A glycine in the middle of a helix is an oddity: with no side chain, it leaves a patch of bare backbone on the protein's surface. One sits in the site considered here, on a DUF721 domain-containing protein from Ignavibacteriales.

The target: MHEIPVSIAQILKTSPELSKLRAAIERGEVIGRFFEIFPDLLNRVEAVKVEKKALHLEVENAALRNELKFQEKEIIERINNFFGSQRINKIVLLG

The starting minibinder: SLDEIDKEIIKILAKIVDILEEGNIRENMEEIRELIKKLKELARKKGWEREIIRMLYYAFAYFVQGDPELLEELIKML

Co-folded model of the target and the binder:
Amino acid sequence: MHEIPVSIAQILKTSPELSKLRAAIERGEVIGRFFEIFPDLLNRVEAVKVEKKALHLEVENAALRNELKFQEKEIIERINNFFGSQRINKIVLLG
Amino acid sequence: SLDEIDKEIIKILAKIVDILEEGNIRENMEEIRELIKKLKELARKKGWEREIIRMLYYAFAYFVQGDPELLEELIKML
């Protein structure tokens, strides 16, 4: 009888030693794939960091920053739906 | 169950993340390079190289926020 091989996805998901890596990947994906989700924001916004569950965006243009503030809930939902999980719950706008 | 290669991959991944989290990345670039080299070697034996590279890419993006030159150097190691 052969054991079923363990996958790297299972190792990442279940190993306590890798909890920091798992969190870093999830947060890094939000930053690294931001413009796949919002291609129209390329060169208008910088995805700076995710701290806990707050995505920090740098937005030089004040009118755009205000527009994104009004759309905060929709932006959060679109990100979380893209990943199929609760990756963020807040947007922090910097200027 | 985990075989010996699995366990070594876990150990190396955890060590890389510890270095990245401590924030002394530039001082430890050679250690990171050697760990990645060993990790890729083991990952190839398991058929996991592509996935592990993807995992590290996003981990680097998180830990090295705001330093694009350092991020580029780390990505070159992958």

Nothing here is measured in a lab; both the structures and the effects of swaps are computed. Each round swaps several binder residues in the parent, the best design so far, and swaps carry forward only when they improve on it.

Problem: True or false: swapping leucine 13 to valine, alanine 14 to phenylalanine and tyrosine 62 to phenylalanine barely changes predicted binding.

Solution: False; predicted binding deteriorates sharply. In the parent, Leu13 rests against target Leu18 and Leu21, and Tyr62 hydrogen-bonds to target Arg27. Valine is shorter, and phenylalanine lacks tyrosine's hydroxyl, but the variant cannot be placed reliably, so the cause stays open.

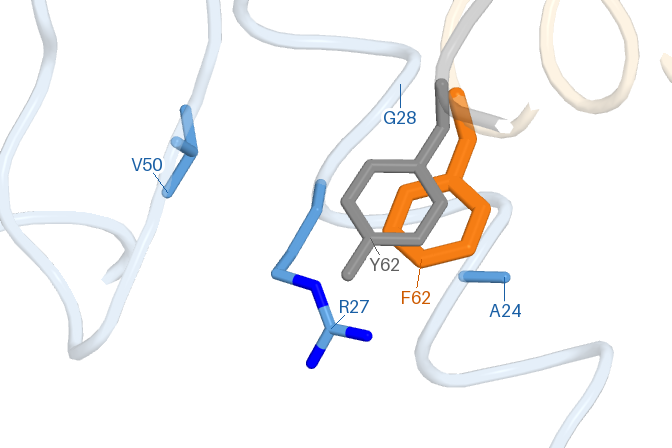
Tyrosine 62 to phenylalanine near target Ala24, Arg27 and Gly28, with the old side chain gray, the new one orange and target residues blue. Throughout, dashed lines are the polar contacts of just the one model drawn; the text goes by what most predictions agree on, which may be fewer bonds.

Problem: Should I expect tryptophan 48 to phenylalanine, tyrosine 62 to threonine and glutamine 65 to histidine to boost binding?

Solution: No, expect essentially no change. Phe48 keeps target Ile8 and Ile11 but loses Ser7, and His65 gives up a hydrogen bond to the target's Val50 backbone. Thr62 trades its bond to target Arg27 for bonds to the backbone of Ala24 and Gly28, which may compensate.

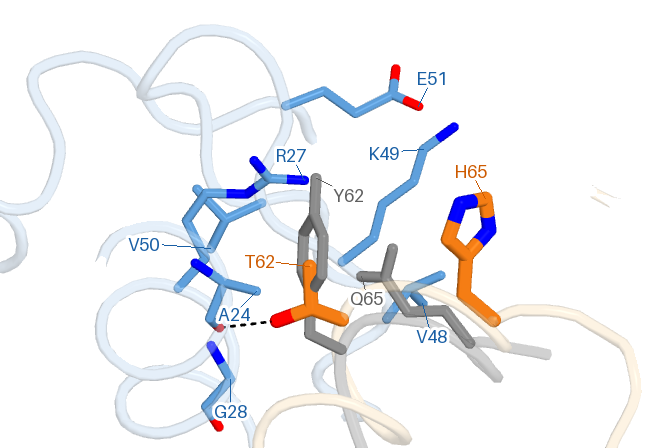
Tyrosine 62 to threonine and glutamine 65 to histidine, with target Ala24, Gly28 and Lys49.

Problem: If we swap methionine 55 to arginine, tyrosine 62 to alanine and proline 68 to lysine, do we lose predicted affinity?

Solution: No, we gain a great deal in the model, and this becomes the parent. Where proline made no lasting contact, Lys68 forms a salt bridge with target Glu46. Arg55 loses target Ile8 but lies along Leu12 and Ile25, as its long hydrocarbon stem allows. Ala62 still meets target Ala24 and Arg27, without the hydrogen bond. The new charge pair plausibly helps, though the three swaps share the credit.

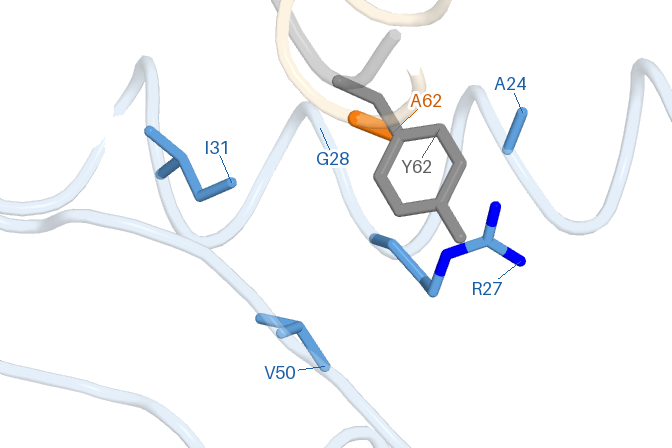
Tyrosine 62 to alanine beside target Ala24 and Arg27.

Problem: True or false: serine 1 to arginine, leucine 13 to phenylalanine, tyrosine 58 to histidine and glutamine 65 to tryptophan leave predicted binding much as it is.

Solution: False; it is predicted to fall steeply, with no dependable docked structure. The parent's Tyr58 spreads across target Ile25, Gly28, Glu29, Gly32 and Arg33. Glycines let a flat ring lie close to a helix, and a smaller ring may cover that surface less well.

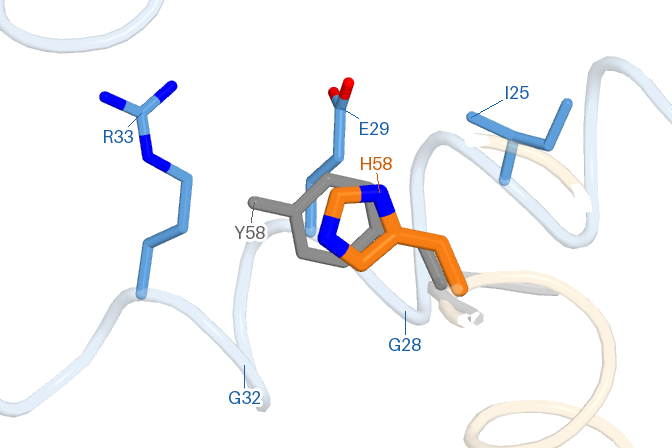
Tyrosine 58 to histidine near target Ile25, Gly28, Gly32 and Arg33.

Problem: Should I expect leucine 13 to asparagine, glutamate 21 to aspartate, alanine 59 to arginine and glutamine 65 to phenylalanine to strengthen binding?

Solution: No, expect a large decline. The model finds no convincing arrangement. Asn13 would bring a polar group to the target's leucines, and Arg59 a bulky charge where alanine just grazes target Leu21, Ala24 and Ile25. Either could be costly.

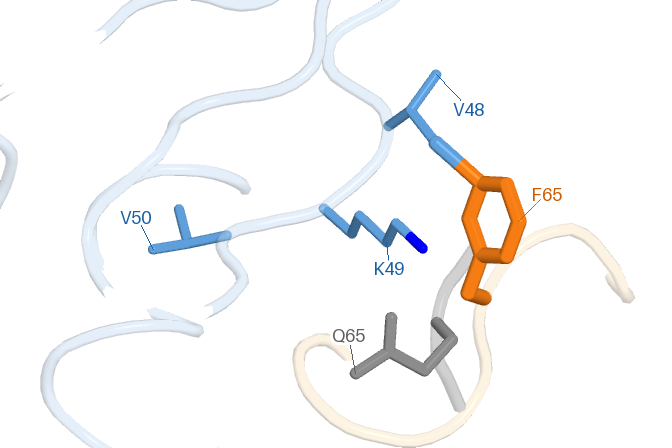
Glutamine 65 to phenylalanine near target Val48, Lys49 and Val50.

Problem: Do leucine 2 to tyrosine, arginine 55 to serine and alanine 62 to proline cost predicted affinity?

Solution: Yes, predicted affinity drops heavily. Tyr2 adds a hydrogen bond to target Ser15, but short Ser55 no longer reaches target Leu12. Pro62 keeps alanine's contacts, yet proline lacks the backbone NH that a helix relies on and may distort the binder.

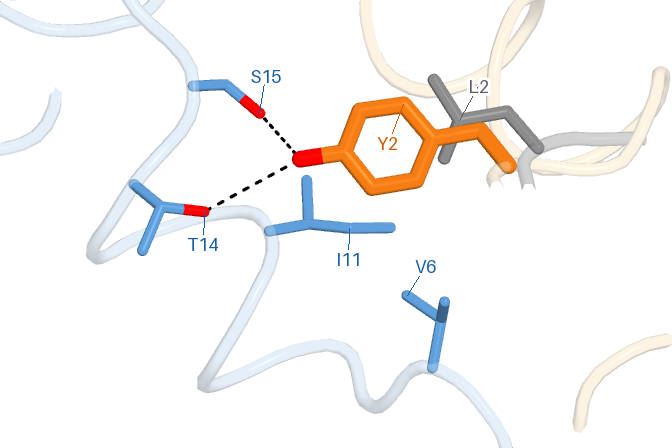
Leucine 2 to tyrosine with target Val6, Ile11 and Ser15.

Problem: True or false: valine 17 to threonine, isoleucine 52 to valine and lysine 68 to proline have little effect on predicted binding.

Solution: False; modelled binding weakens. Thr17 keeps target Lys20 and Leu21, and Val52 adds target Ala9 and Leu12 to its Ile8 contact. However, Pro68 forfeits the salt bridge to target Glu46, and the binder's Trp48 slips off target Ser7 and Ile8. Both losses could contribute.

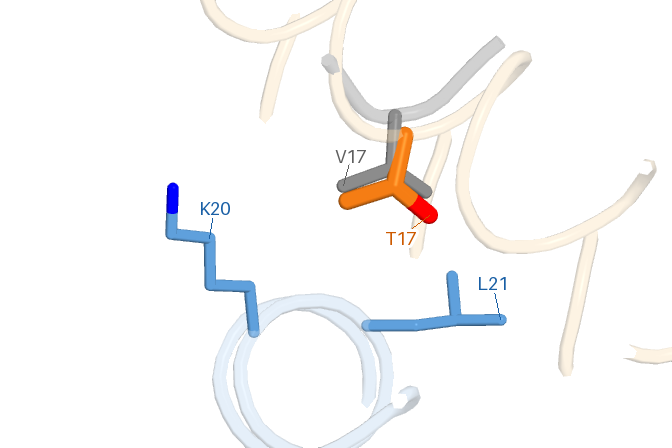
Valine 17 to threonine beside target Lys20 and Leu21.

Problem: Should I expect a binding boost from leucine 2 to methionine, leucine 13 to phenylalanine, aspartate 18 to histidine and isoleucine 52 to methionine?

Solution: No, expect a decline. Phe13 keeps both target leucines and reaches Ile8 too, so extra contact is no guarantee. Met52 still meets target Ile8, but Met2 loses target Ile11, and His18 removes a negative charge near target Lys20.

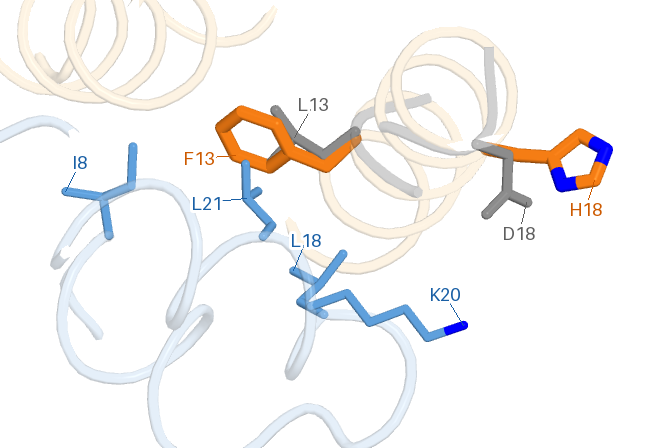
Leucine 13 to phenylalanine and aspartate 18 to histidine, with target Ile8, Leu18, Lys20 and Leu21.

Problem: If we swap leucine 13 to tyrosine, alanine 14 to glycine and arginine 55 to lysine, does predicted affinity suffer?

Solution: Yes, it falls a long way in the prediction. The contacts don't explain it: Tyr13 adds target Leu12, and Lys55 keeps arginine's neighbors while pairing with target Glu29. Perhaps the ring crowds the leucines, or flexible Gly14 loosens the binder's first helix.

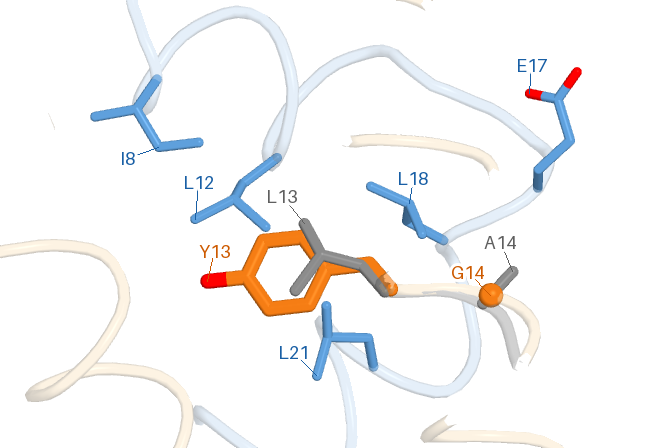
Leucine 13 to tyrosine and alanine 14 to glycine, with target Leu12, Leu18 and Leu21.

Problem: True or false: leucine 13 to isoleucine, arginine 55 to asparagine, alanine 59 to aspartate and phenylalanine 63 to tyrosine hardly alter predicted binding.

Solution: False; computed binding declines. Ile13 and Tyr63 keep their predecessors' contacts. Asn55, like serine before it, falls short of target Leu12, while Asp59 presses a charge against target Leu21, a likely mismatch with that greasy surface.

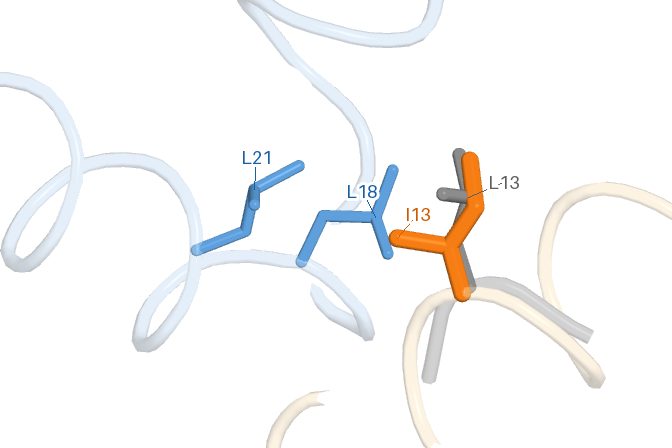
Leucine 13 to isoleucine beside target Leu18 and Leu21.

Problem: Should I expect isoleucine 10 to methionine, leucine 13 to tryptophan and glutamate 21 to phenylalanine to improve binding?

Solution: No, expect a steep decline, with no trustworthy placement on the target. The parent's Ile10 nestles against target Ile11, Glu17 and Leu18, and its Glu21 pairs with target Lys20. Phenylalanine cannot make that salt bridge, and tryptophan may overfill leucine's space.

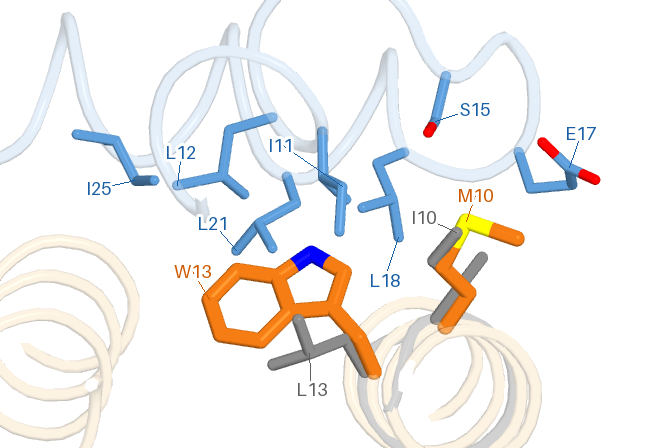
Isoleucine 10 to methionine and leucine 13 to tryptophan, laid onto the parent's pose near target Ile11, Leu18 and Leu21.

Problem: Do we lose predicted affinity with serine 1 to lysine, leucine 2 to aspartate, isoleucine 52 to leucine and tyrosine 58 to glutamine?

Solution: Yes, the predicted loss is large. The binder's first two residues let go of the target, while Leu52 holds on to target Ile8. Gln58 retains only target Ile25 and Glu29, suggesting that it cannot replace a ring over the glycines.

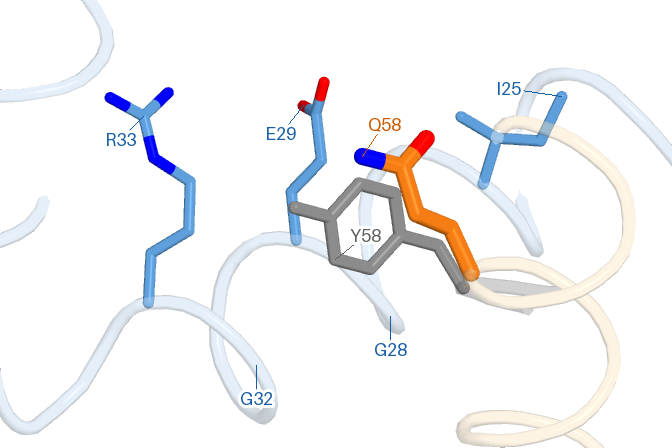
Tyrosine 58 to glutamine with target Ile25, Gly28, Glu29 and Gly32.

Problem: True or false: serine 1 to glycine, leucine 2 to serine and alanine 61 to tyrosine change predicted binding very little.

Solution: True, according to the model. The binder's tip detaches again, while Tyr61 covers target Gly28, Ile31 and Gly32, a patch that alanine only skims. Either the tip matters little or the new ring offsets its loss.

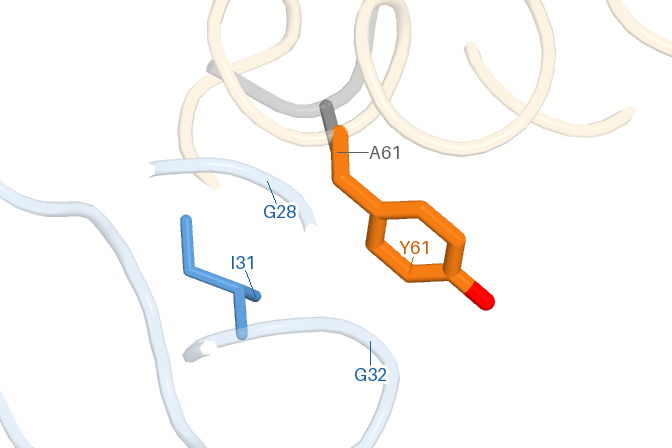
Alanine 61 to tyrosine beside target Gly28, Ile31 and Gly32.

Problem: Should I expect valine 17 to threonine, glutamate 21 to aspartate, isoleucine 36 to valine and alanine 61 to isoleucine to boost binding?

Solution: Yes, a boost is predicted, and this is the new parent. Thr17 and Asp21 preserve the existing contacts, including the salt bridge to target Lys20, and position 36 stays out of the interface. Ile61 now sits against target Gly28 and Ile31. That added hydrophobic contact is the likeliest explanation, though it is not tested alone.

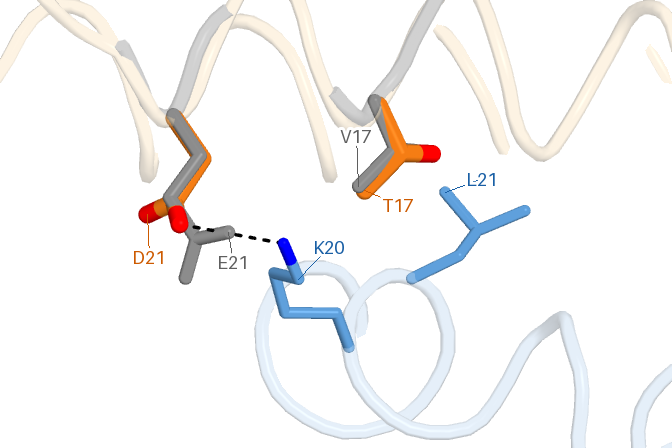
Valine 17 to threonine and glutamate 21 to aspartate, with target Lys20 and Leu21.

Problem: If we swap threonine 17 to leucine, phenylalanine 63 to aspartate and glycine 66 to tyrosine, do we lose predicted affinity?

Solution: Yes, predicted affinity plunges. Leu17 keeps the same neighbors, and Asp63 trades contact with target Ala24 for a salt bridge to Arg27. Tyr66 touches target Val48 but loses glycine's backbone hydrogen bond to it, perhaps because the loop needs glycine's flexibility.

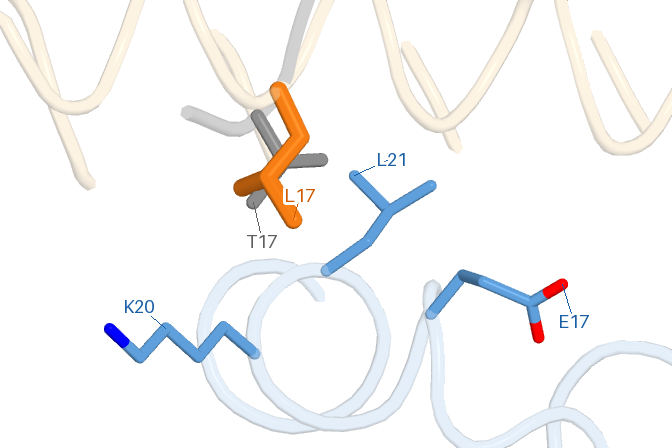
Threonine 17 to leucine near target Glu17, Lys20 and Leu21.

Problem: True or false: aspartate 6 to serine, isoleucine 10 to valine, tyrosine 58 to methionine and alanine 62 to valine make little difference to predicted binding.

Solution: False; modelled binding is much weaker. The shorter Ser6 and Val10 both retreat from target Ile11, and Met58 loses target Arg33. Val62 keeps alanine's contacts, so thinner coverage elsewhere may be responsible.

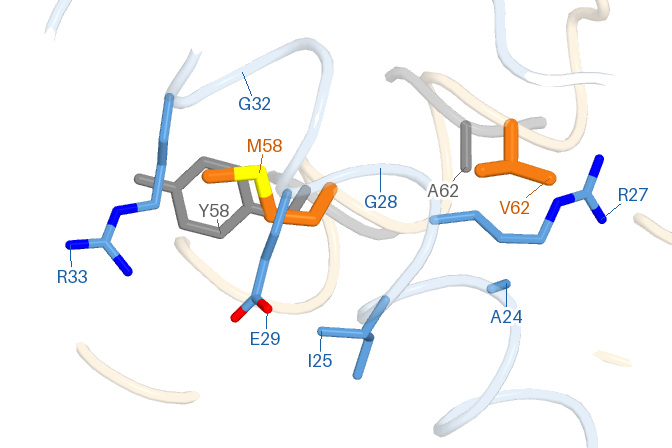
Tyrosine 58 to methionine and alanine 62 to valine, with target Ala24, Arg27, Gly28 and Arg33.

Problem: Should I expect serine 1 to proline, tyrosine 58 to histidine and alanine 62 to proline to tighten binding?

Solution: No, expect a decline. Position 1 is marginal either way, but His58 misses target Ile25 and Gly32, and Pro62 loses target Arg27. A smaller ring and a strained helix could both contribute.

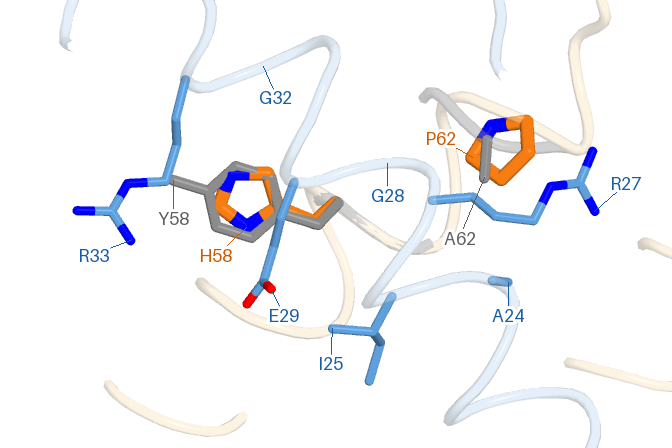
Tyrosine 58 to histidine and alanine 62 to proline, with target Ala24, Ile25, Arg27 and Gly32.

The best design combines Arg55, Ala62 and Lys68 with the later Thr17, Asp21, Val36 and Ile61. It has a confidently modelled interface and is predicted to bind far better than the start.

Its sequence: SLDEIDKEIIKILAKITDILDEGNIRENMEEIRELVKKLKELARKKGWEREIIRRLYYAFIAFVQGDKELLEELIKML

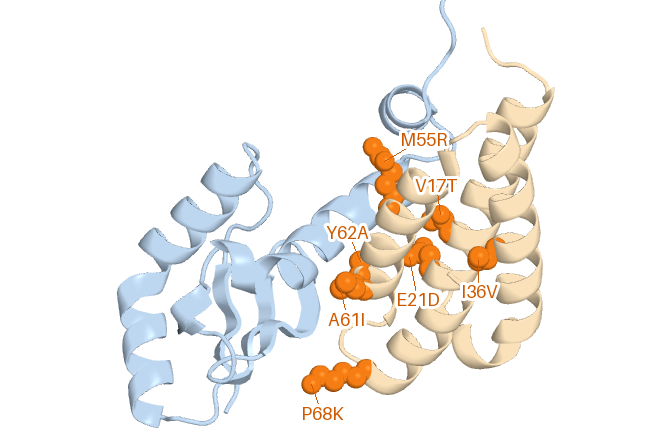
The final complex, with the target pale blue, the binder pale orange and side chains that differ from the start as orange spheres.

So what does this target want? With swaps always made in groups, the answer is an inference. The predictions favor a hydrophobic center: binder Ile10, Leu13, Trp48 and Ile52 against target Ile8, Ile11, Leu18 and Leu21, with the long stem of Arg55 over target Leu12 and Ile25. Along the target's glycine-bearing helix, they favor a broad tyrosine ring at binder position 58, a hydrophobic side chain at 61 and a small one at 62.

At the edges, they favor complementary charges, with binder Asp18 and Asp21 facing target Lys20 and binder Lys68 facing target Glu46, plus Gly66 bonding to the target's Val48 backbone. Every variant that replaces the binder's Leu13 or Tyr58 fares worse, as does every one that shortens Arg55, charges position 59 or puts proline at 62, so those are the changes the predictions advise against.